The target is a phage integrase family protein from an unclassified Streptomyces, possibly a single domain of it.

Target sequence: MTQVEQPANLNRWTDSAARLITLILIRCGLRVSDACTIQFDCLLHDGQGAPYLRYFNKMSREAAVPIDEEIETEIRAQQQRILQRWPDGNPHLFPRLKGNADGTRHSYR

Starting nanobody, numbered sequentially along the chain: QVQLQESGGGLVQAGGSLRLSCAASGRTFRYYSMGWFRQAPGKEREFVATINSSGSSTYYTDSVKGRFTISRDNAKNTVYLQMNSLKPDDTAVYYCAAGEPGVAFKGNPEEAKYWGQGTQVTVSS

Co-folded model of the target and the binder:
Amino acid sequence: MTQVEQPANLNRWTDSAARLITLILIRCGLRVSDACTIQFDCLLHDGQGAPYLRYFNKMSREAAVPIDEEIETEIRAQQQRILQRWPDGNPHLFPRLKGNADGTRHSYR
Amino acid sequence: QVQLQESGGGLVQAGGSLRLSCAASGRTFRYYSMGWFRQAPGKEREFVATINSSGSSTYYTDSVKGRFTISRDNAKNTVYLQMNSLKPDDTAVYYCAAGEPGVAFKGNPEEAKYWGQGTQVTVSS
Repeated sequence: MTQVEQPANLNRWTDSAARLITLILIRCGLRVSDACTIQFDCLLHDGQGAPYLRYFNKMSREAAVPIDEEIETEIRAQQQRILQRWPDGNPHLFPRLKGNADGTRHSYR
Repeated sequence: QVQLQESGGGLVQAGGSLRLSCAASGRTFRYYSMGWFRQAPGKEREFVATINSSGSSTYYTDSVKGRFTISRDNAKNTVYLQMNSLKPDDTAVYYCAAGEPGVAFKGNPEEAKYWGQGTQVTVSS
């Protein structure tokens, strides 16, 4: 049986990503465009172990905001989903679906 | 859990080039951000370059920008450091390091979870 991208599987991916983007917008105050371009390797920890989210602002400058344990947990879950779907890795925390010709509806802003 | 082994060091004249390799053992290599550090005699270990897990982002210390290039081949579980236009000040033991998956590896040695044993690079004038 060939595993093909099913509508239900796409909806679960889209829902998980949209939920995390929404948490980042609300809790971290990022612009939508900055949140959608967050890199896969986006977690930082300070000398006390407190977690931060690394991103690039509208001037393409690196910045970081503090995050709580819930957001860190959700980011790590998203990272695991990315590595399962793209076993060679992906540069984005919110990647577009493979086969961009048929994945236009999995675009995050 | 990850073992790293550097190779490619040696003696080279100023202006010359060397390519360092870092072979990683373990099936999770493609999840790790990787870096090169160096330590000259009597000095603290310093950051040289990092590359993220996919190879899409790289970062270099200022003294090597334009001369050194970090790259990776995830199919071969290998990280490279191409060193061009070498100077005597580049003389050091070079270490390969791996950071925590998904965590930005910004060049603080405390961010490295695993280290190689090092390879000597000596640049003569």

Every structure and binding outcome discussed here is a computational prediction, not a measurement.

The first mutant carries Y31H in CDR1 and G102P in CDR3, and its predicted binding is far worse than that of the starting design, the current lead. In the lead, Y31 rests on the target's L83, while the G102 backbone hydrogen-bonds to target C42, L43 and Q79. Proline has no amide hydrogen to donate and may disrupt that pairing, though the mutant cannot be placed reliably enough to tell.

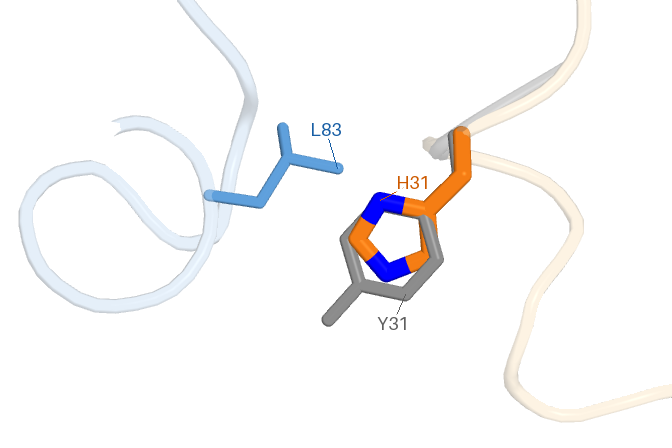
Y31H laid onto the lead's pose near target L83, with the old side chain gray, the new one orange and target residues blue. The close-ups each come from a single predicted structure, whose polar contacts are dashed; the text goes by what most predictions agree on, which may be fewer bonds.

Against the current lead, N52S in CDR2 with K106F in CDR3 is predicted to leave binding about unchanged. N52 lay against the target's D41, and serine only grazes D41 and R54. Phenylalanine gives up K106's salt bridge to target E62 and its contact with L44. New bonds may compensate: the binder's S57 reaches R54 and E62, and its R27 replaces R30 in pairing with target D88. The mutant is not kept.

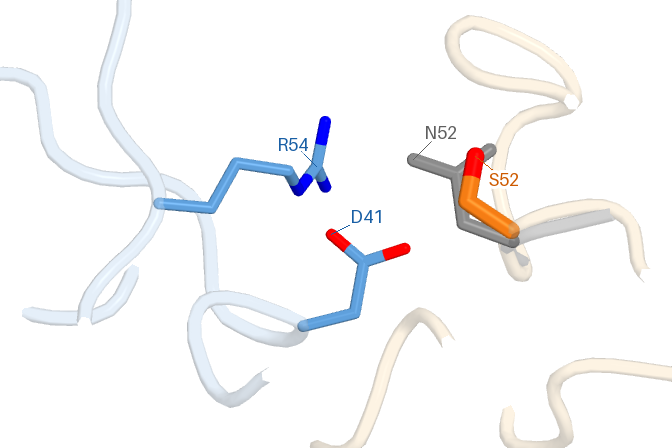
N52S near target D41 and R54, with the old binder laid onto the new pose.

With S54Y in CDR2 and G102H, the binder is expected to hold the target far more loosely. No dependable pose emerges. The binder's S54 sat against target P91 and G102 lay close along the target's backbone, so either new ring could be too bulky.

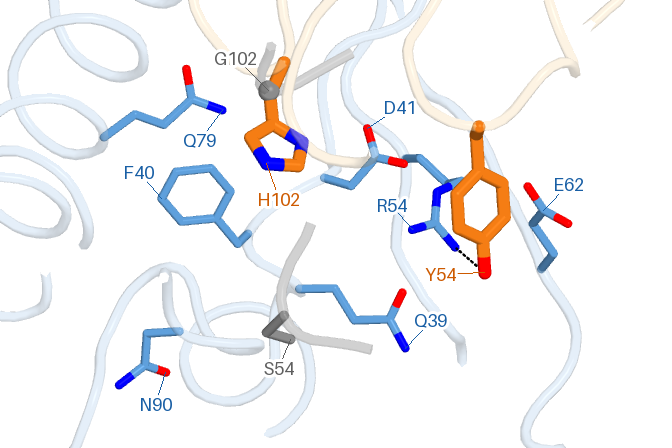
G102H and S54Y among target residues including F40, D41 and Q79.

Pairing S33V in CDR1 with S56G in CDR2 gives a predicted loss of affinity. S33 hydrogen-bonded to the target's D41; valine still touches it but offers the carboxylate no polar partner. Binder position 56 has no stable contact before or after, which makes the lost hydroxyl at 33 the likelier cause.

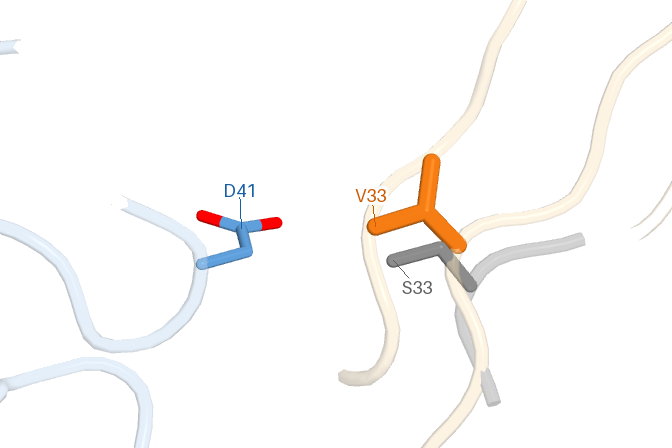
S33V beside target D41.

Modelled binding after S33H and G102A is far worse than the current lead's, and the pose is uncertain. Histidine may fit poorly where serine bonded to the target's D41. Even alanine's methyl may crowd the backbone pairing at binder position 102, but the two effects cannot be separated.

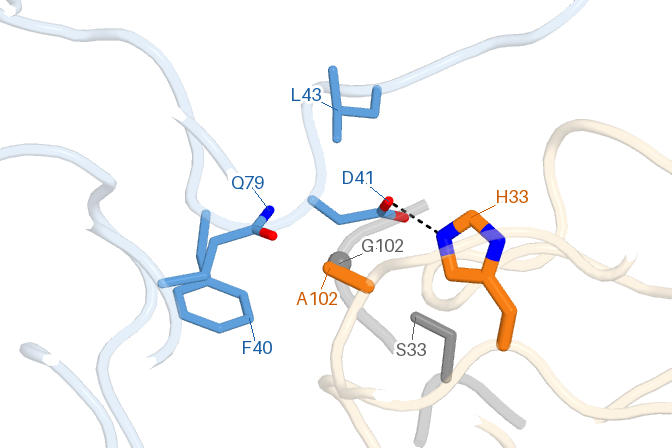
G102A and S33H near target F40, D41, L43 and Q79.

G102E with K106D is predicted to make a much poorer binder, with no reliable placement. Besides replacing the glycine, this mutant puts an acid where lysine paired with the target's E62, plausibly turning attraction into repulsion.

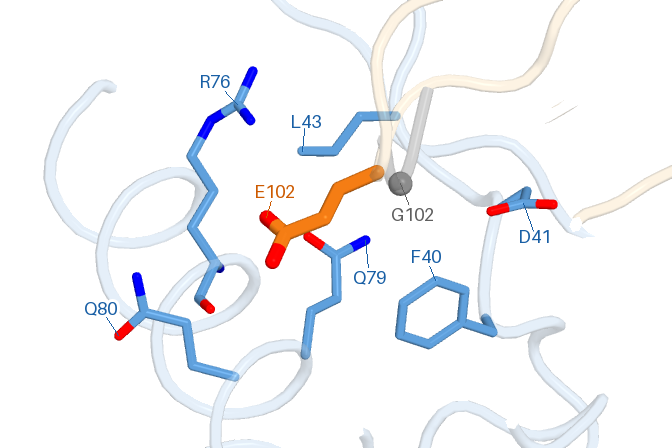
G102E laid onto the lead's pose near target D41, L43, R76 and Q79.

Carrying S53E in CDR2 and P101T in CDR3, the binder is computed to bind far more weakly. The S53 backbone bonded to the target's D41, and P101 only brushed its R76. Glutamate would bring like charges together, although without a trustworthy pose this remains an inference.

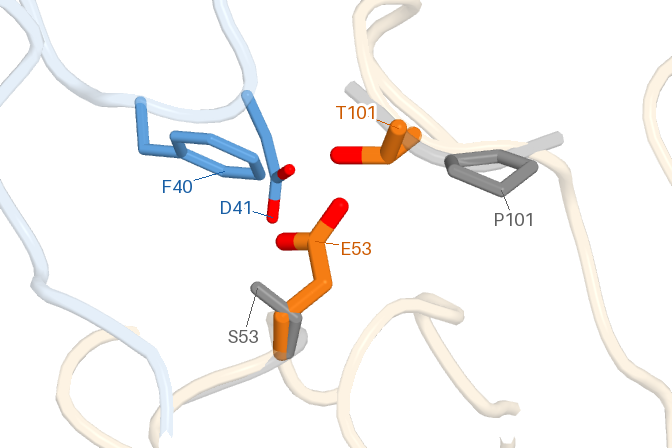
S53E and P101T laid onto the lead's pose near target F40 and D41.

S53G with E100P in CDR3 brings a predicted drop in affinity. Proline cannot keep E100's salt bridge to the target's R76, and glycine may loosen the loop that meets its D41. Again, the complex is too uncertain to inspect.

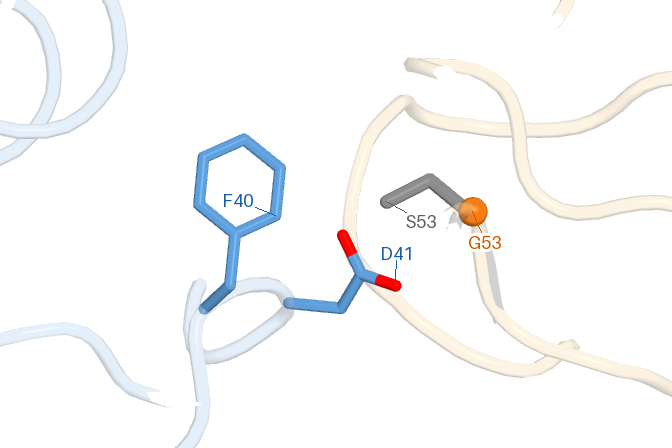
S53G laid onto the lead's pose near target F40 and D41.

After R30L in CDR1 and E100D, predicted binding falls far below the current lead's, and no convincing pose is found. Leucine cannot form R30's salt bridge with the target's D88. Aspartate keeps the charge at binder position 100 but may be too short to reach target R76.

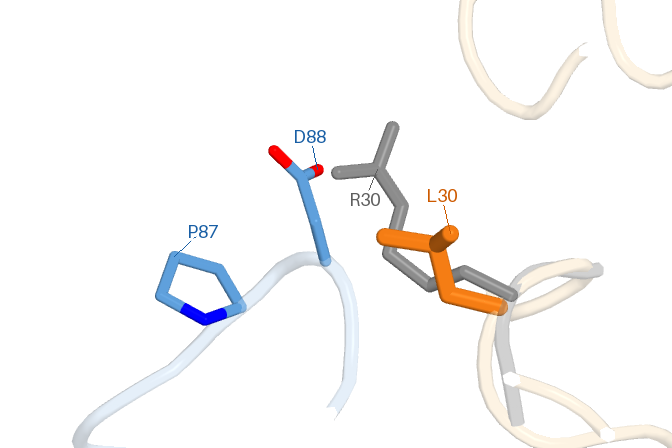
R30L laid onto the lead's pose near target P87 and D88.

R30N and G102F are expected to leave a much poorer binder. Asparagine removes the charge facing the target's D88, and phenylalanine puts a large ring where the main chains meet. With the pose unresolved, either could be responsible.

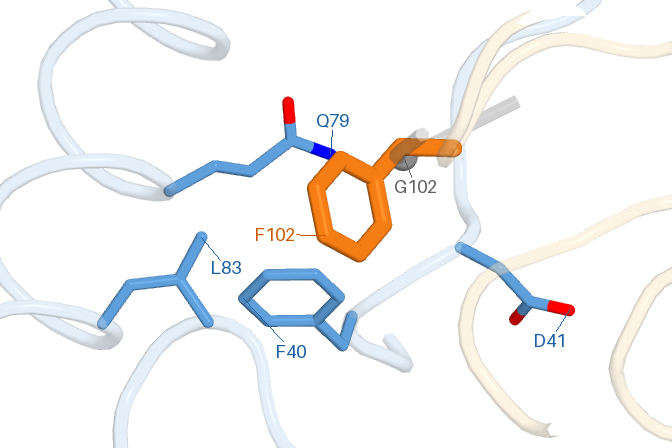
G102F near target F40, D41, Q79 and L83.

Combining S33V with N52S is predicted to loosen binding greatly, leaving no credible pose. Each appeared earlier in a mutant that fared better than this one. Both positions face the target's D41, so weakening them together may leave that acid poorly supported.

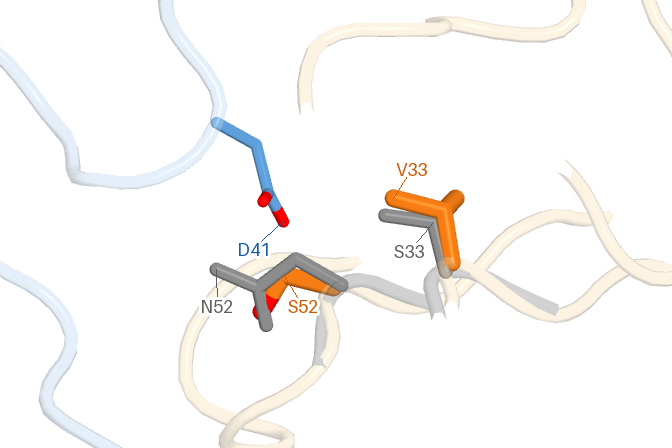
N52S and S33V laid onto the lead's pose beside target D41.

S56V with G102T gives a large predicted affinity loss and an unsettled pose. The binder's S56 had no lasting contact to lose, so suspicion falls on the branched threonine, which could obstruct pairing with target C42 and L43.

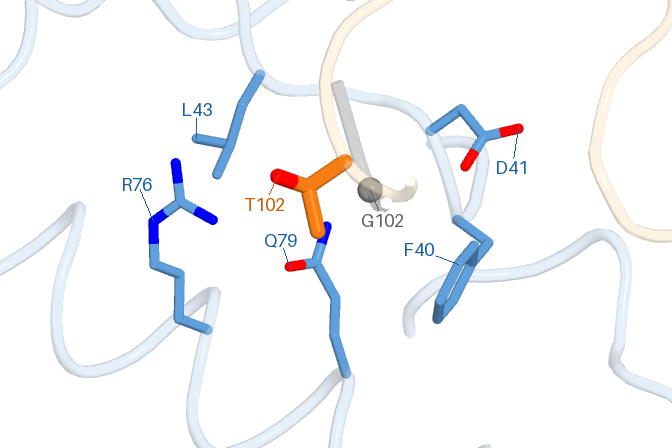
G102T laid onto the lead's pose near target D41, L43 and Q79.

Computed binding after S54R and G102F is far worse than the current lead's, again without a dependable pose. Arginine may be too large beside the target's P91. More telling, every replacement of G102 so far accompanies a large loss, whatever its partner mutation, suggesting that there is no room for a side chain.

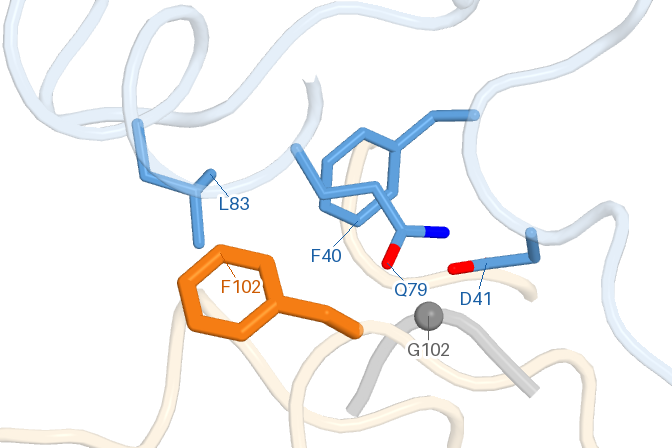
G102F laid onto the lead's pose near target F40, D41, Q79 and L83.

Against the current lead, S53H with P101G is predicted to make a far poorer binder. Histidine may crowd the backbone bond to the target's D41, and glycine may make CDR3 too flexible. No reliable pose is available to test either idea.

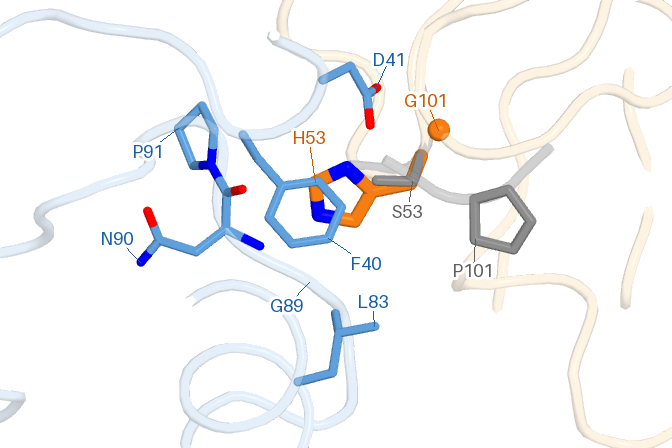
S53H and P101G laid onto the lead's pose near target F40, D41, L83 and P91.

With R30M and S53D, the binder is expected to bind much more loosely, and its placement is doubtful. The mutations remove a positive charge near the target's D88 and add a negative one near its D41, both probably unwelcome on this acidic surface.

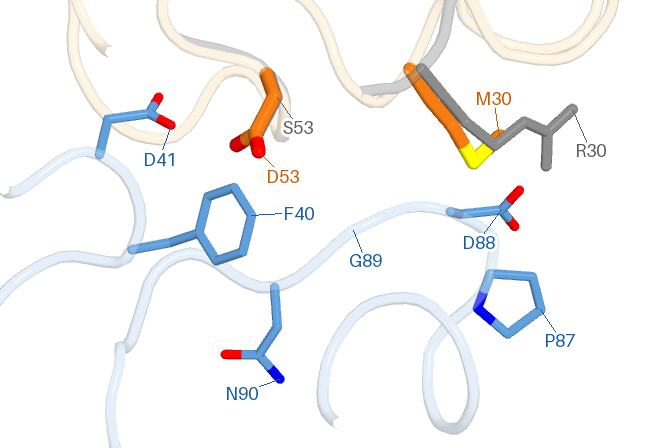
R30M and S53D laid onto the lead's pose near target D41 and D88.

N52Y with P101I gives a predicted affinity gain and becomes the current lead. Tyrosine lies against the target's R54, where asparagine touched D41. Isoleucine packs against target F40 and L83, a hydrophobic patch that proline left largely unused. The binder's Y31 also picks up target F40 and I82, while R30 loses its salt bridge. Better nonpolar burial is a plausible explanation, though neither mutation is tested alone.

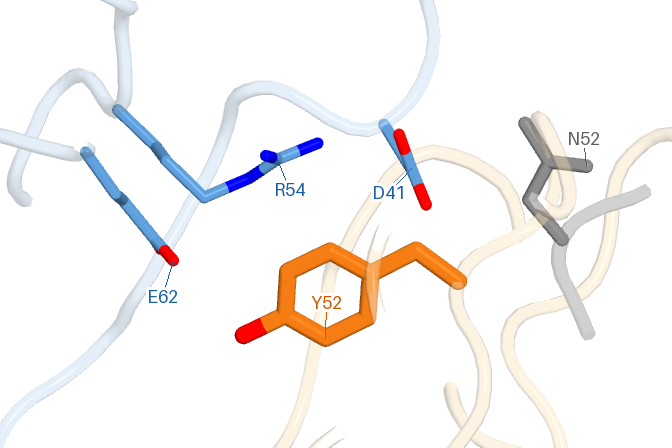
N52Y near target D41, R54 and E62.

Predicted binding after I101P and A104L, both in CDR3, is far worse than the new lead's. The restored proline only skims target F40, Q79 and L83. Leucine keeps alanine's backbone bond to target L43 and adds contact with D41 and L44. The lost isoleucine packing seems the likelier cause, and the lead stands.

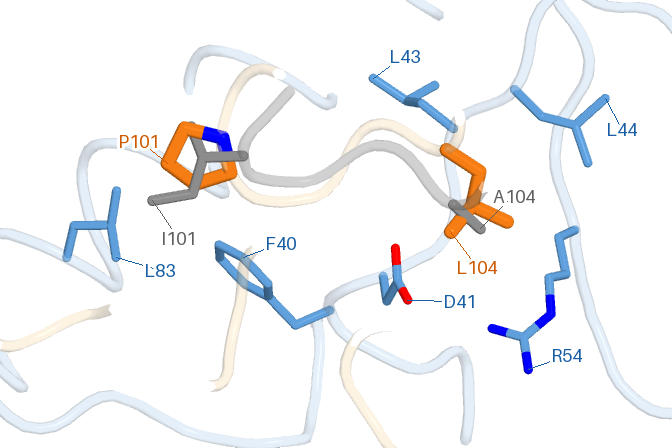
A104L and I101P near target F40, D41, L44 and L83.

Y32R in CDR1 with Y52S is predicted to make a better binder, which takes over as the current lead. Position 32 has no persistent target contact with either residue, and serine trades tyrosine's packing on target R54 for a faint touch of D41. These contacts do not explain the gain, although the binder's K106 regains target L44 and E62. Tyrosine at 52 appears dispensable.

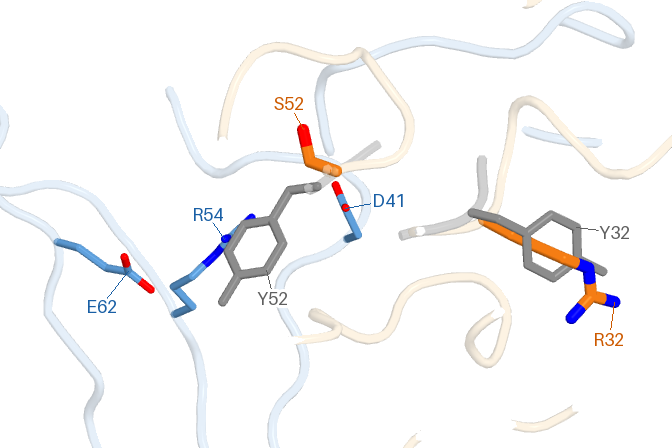
Y52S and Y32R with target D41, R54 and E62.

With Y31F and A104L, the binder is computed to bind more tightly than the current lead, and both are kept. Phenylalanine gives up tyrosine's hydrogen bonds to the backbone of target W86 and P87, retains L83, P87 and G89, and adds F40. Leucine preserves alanine's contacts with target L43, L44 and R54, while the binder's S33 loses its bond to D41. A104L is evidently tolerated alongside I101, which supports blaming the earlier loss on I101P, but the credit here cannot be divided.

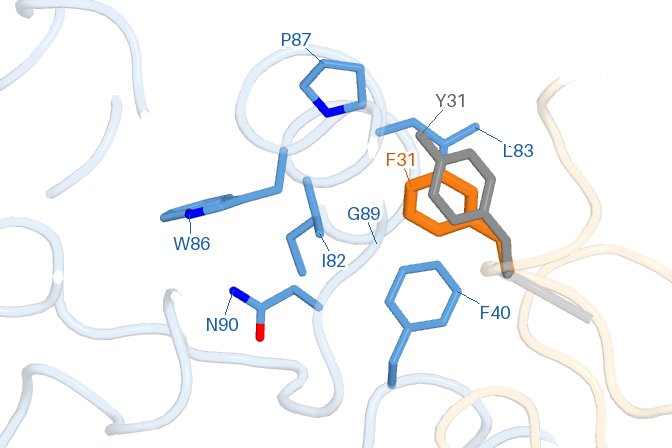
Y31F among target residues including F40, L83, P87 and G89.

This mutant is the best design overall, with a confidently modelled interface and far better predicted binding than the start. It differs by Y31F, Y32R, N52S, P101I and A104L.

Final sequence: QVQLQESGGGLVQAGGSLRLSCAASGRTFRFRSMGWFRQAPGKEREFVATISSSGSSTYYTDSVKGRFTISRDNAKNTVYLQMNSLKPDDTAVYYCAAGEIGVLFKGNPEEAKYWGQGTQVTVSS

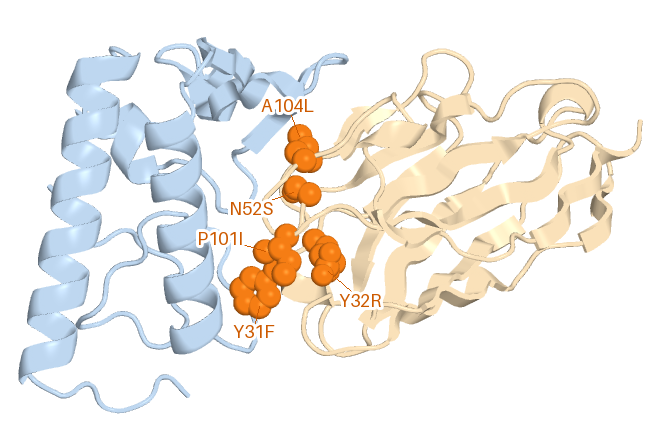
The final complex, with the target pale blue, the binder pale orange and side chains that differ from the start as orange spheres.

The predictions favor a CDR3 that pairs its backbone with the target's C42 and L43, through glycine at binder position 102 and the main chain at 104, where alanine or leucine fits. They also favor nonpolar side chains over the target's F40 and L83, supplied by I101 and F31, with V103 resting on target L43 and H45.

Around this core, the favored designs keep E100 opposite the target's R76 and small serines at 53 and 54 near its D41 and P91. Binder residues S56, S57 and Y59 add hydrogen bonds to target Q39, R54 and E62. R30 meets target D88 and K106 meets E62, though neither salt bridge appears essential, and position 52 accepts varied side chains.

The models argue against any side chain at 102, against replacing I101 with proline, and against acids facing the target's D41 or E62. Changes to S53 or E100 also accompany predicted losses. Because all mutations came in pairs, these preferences are inferences, best supported for G102.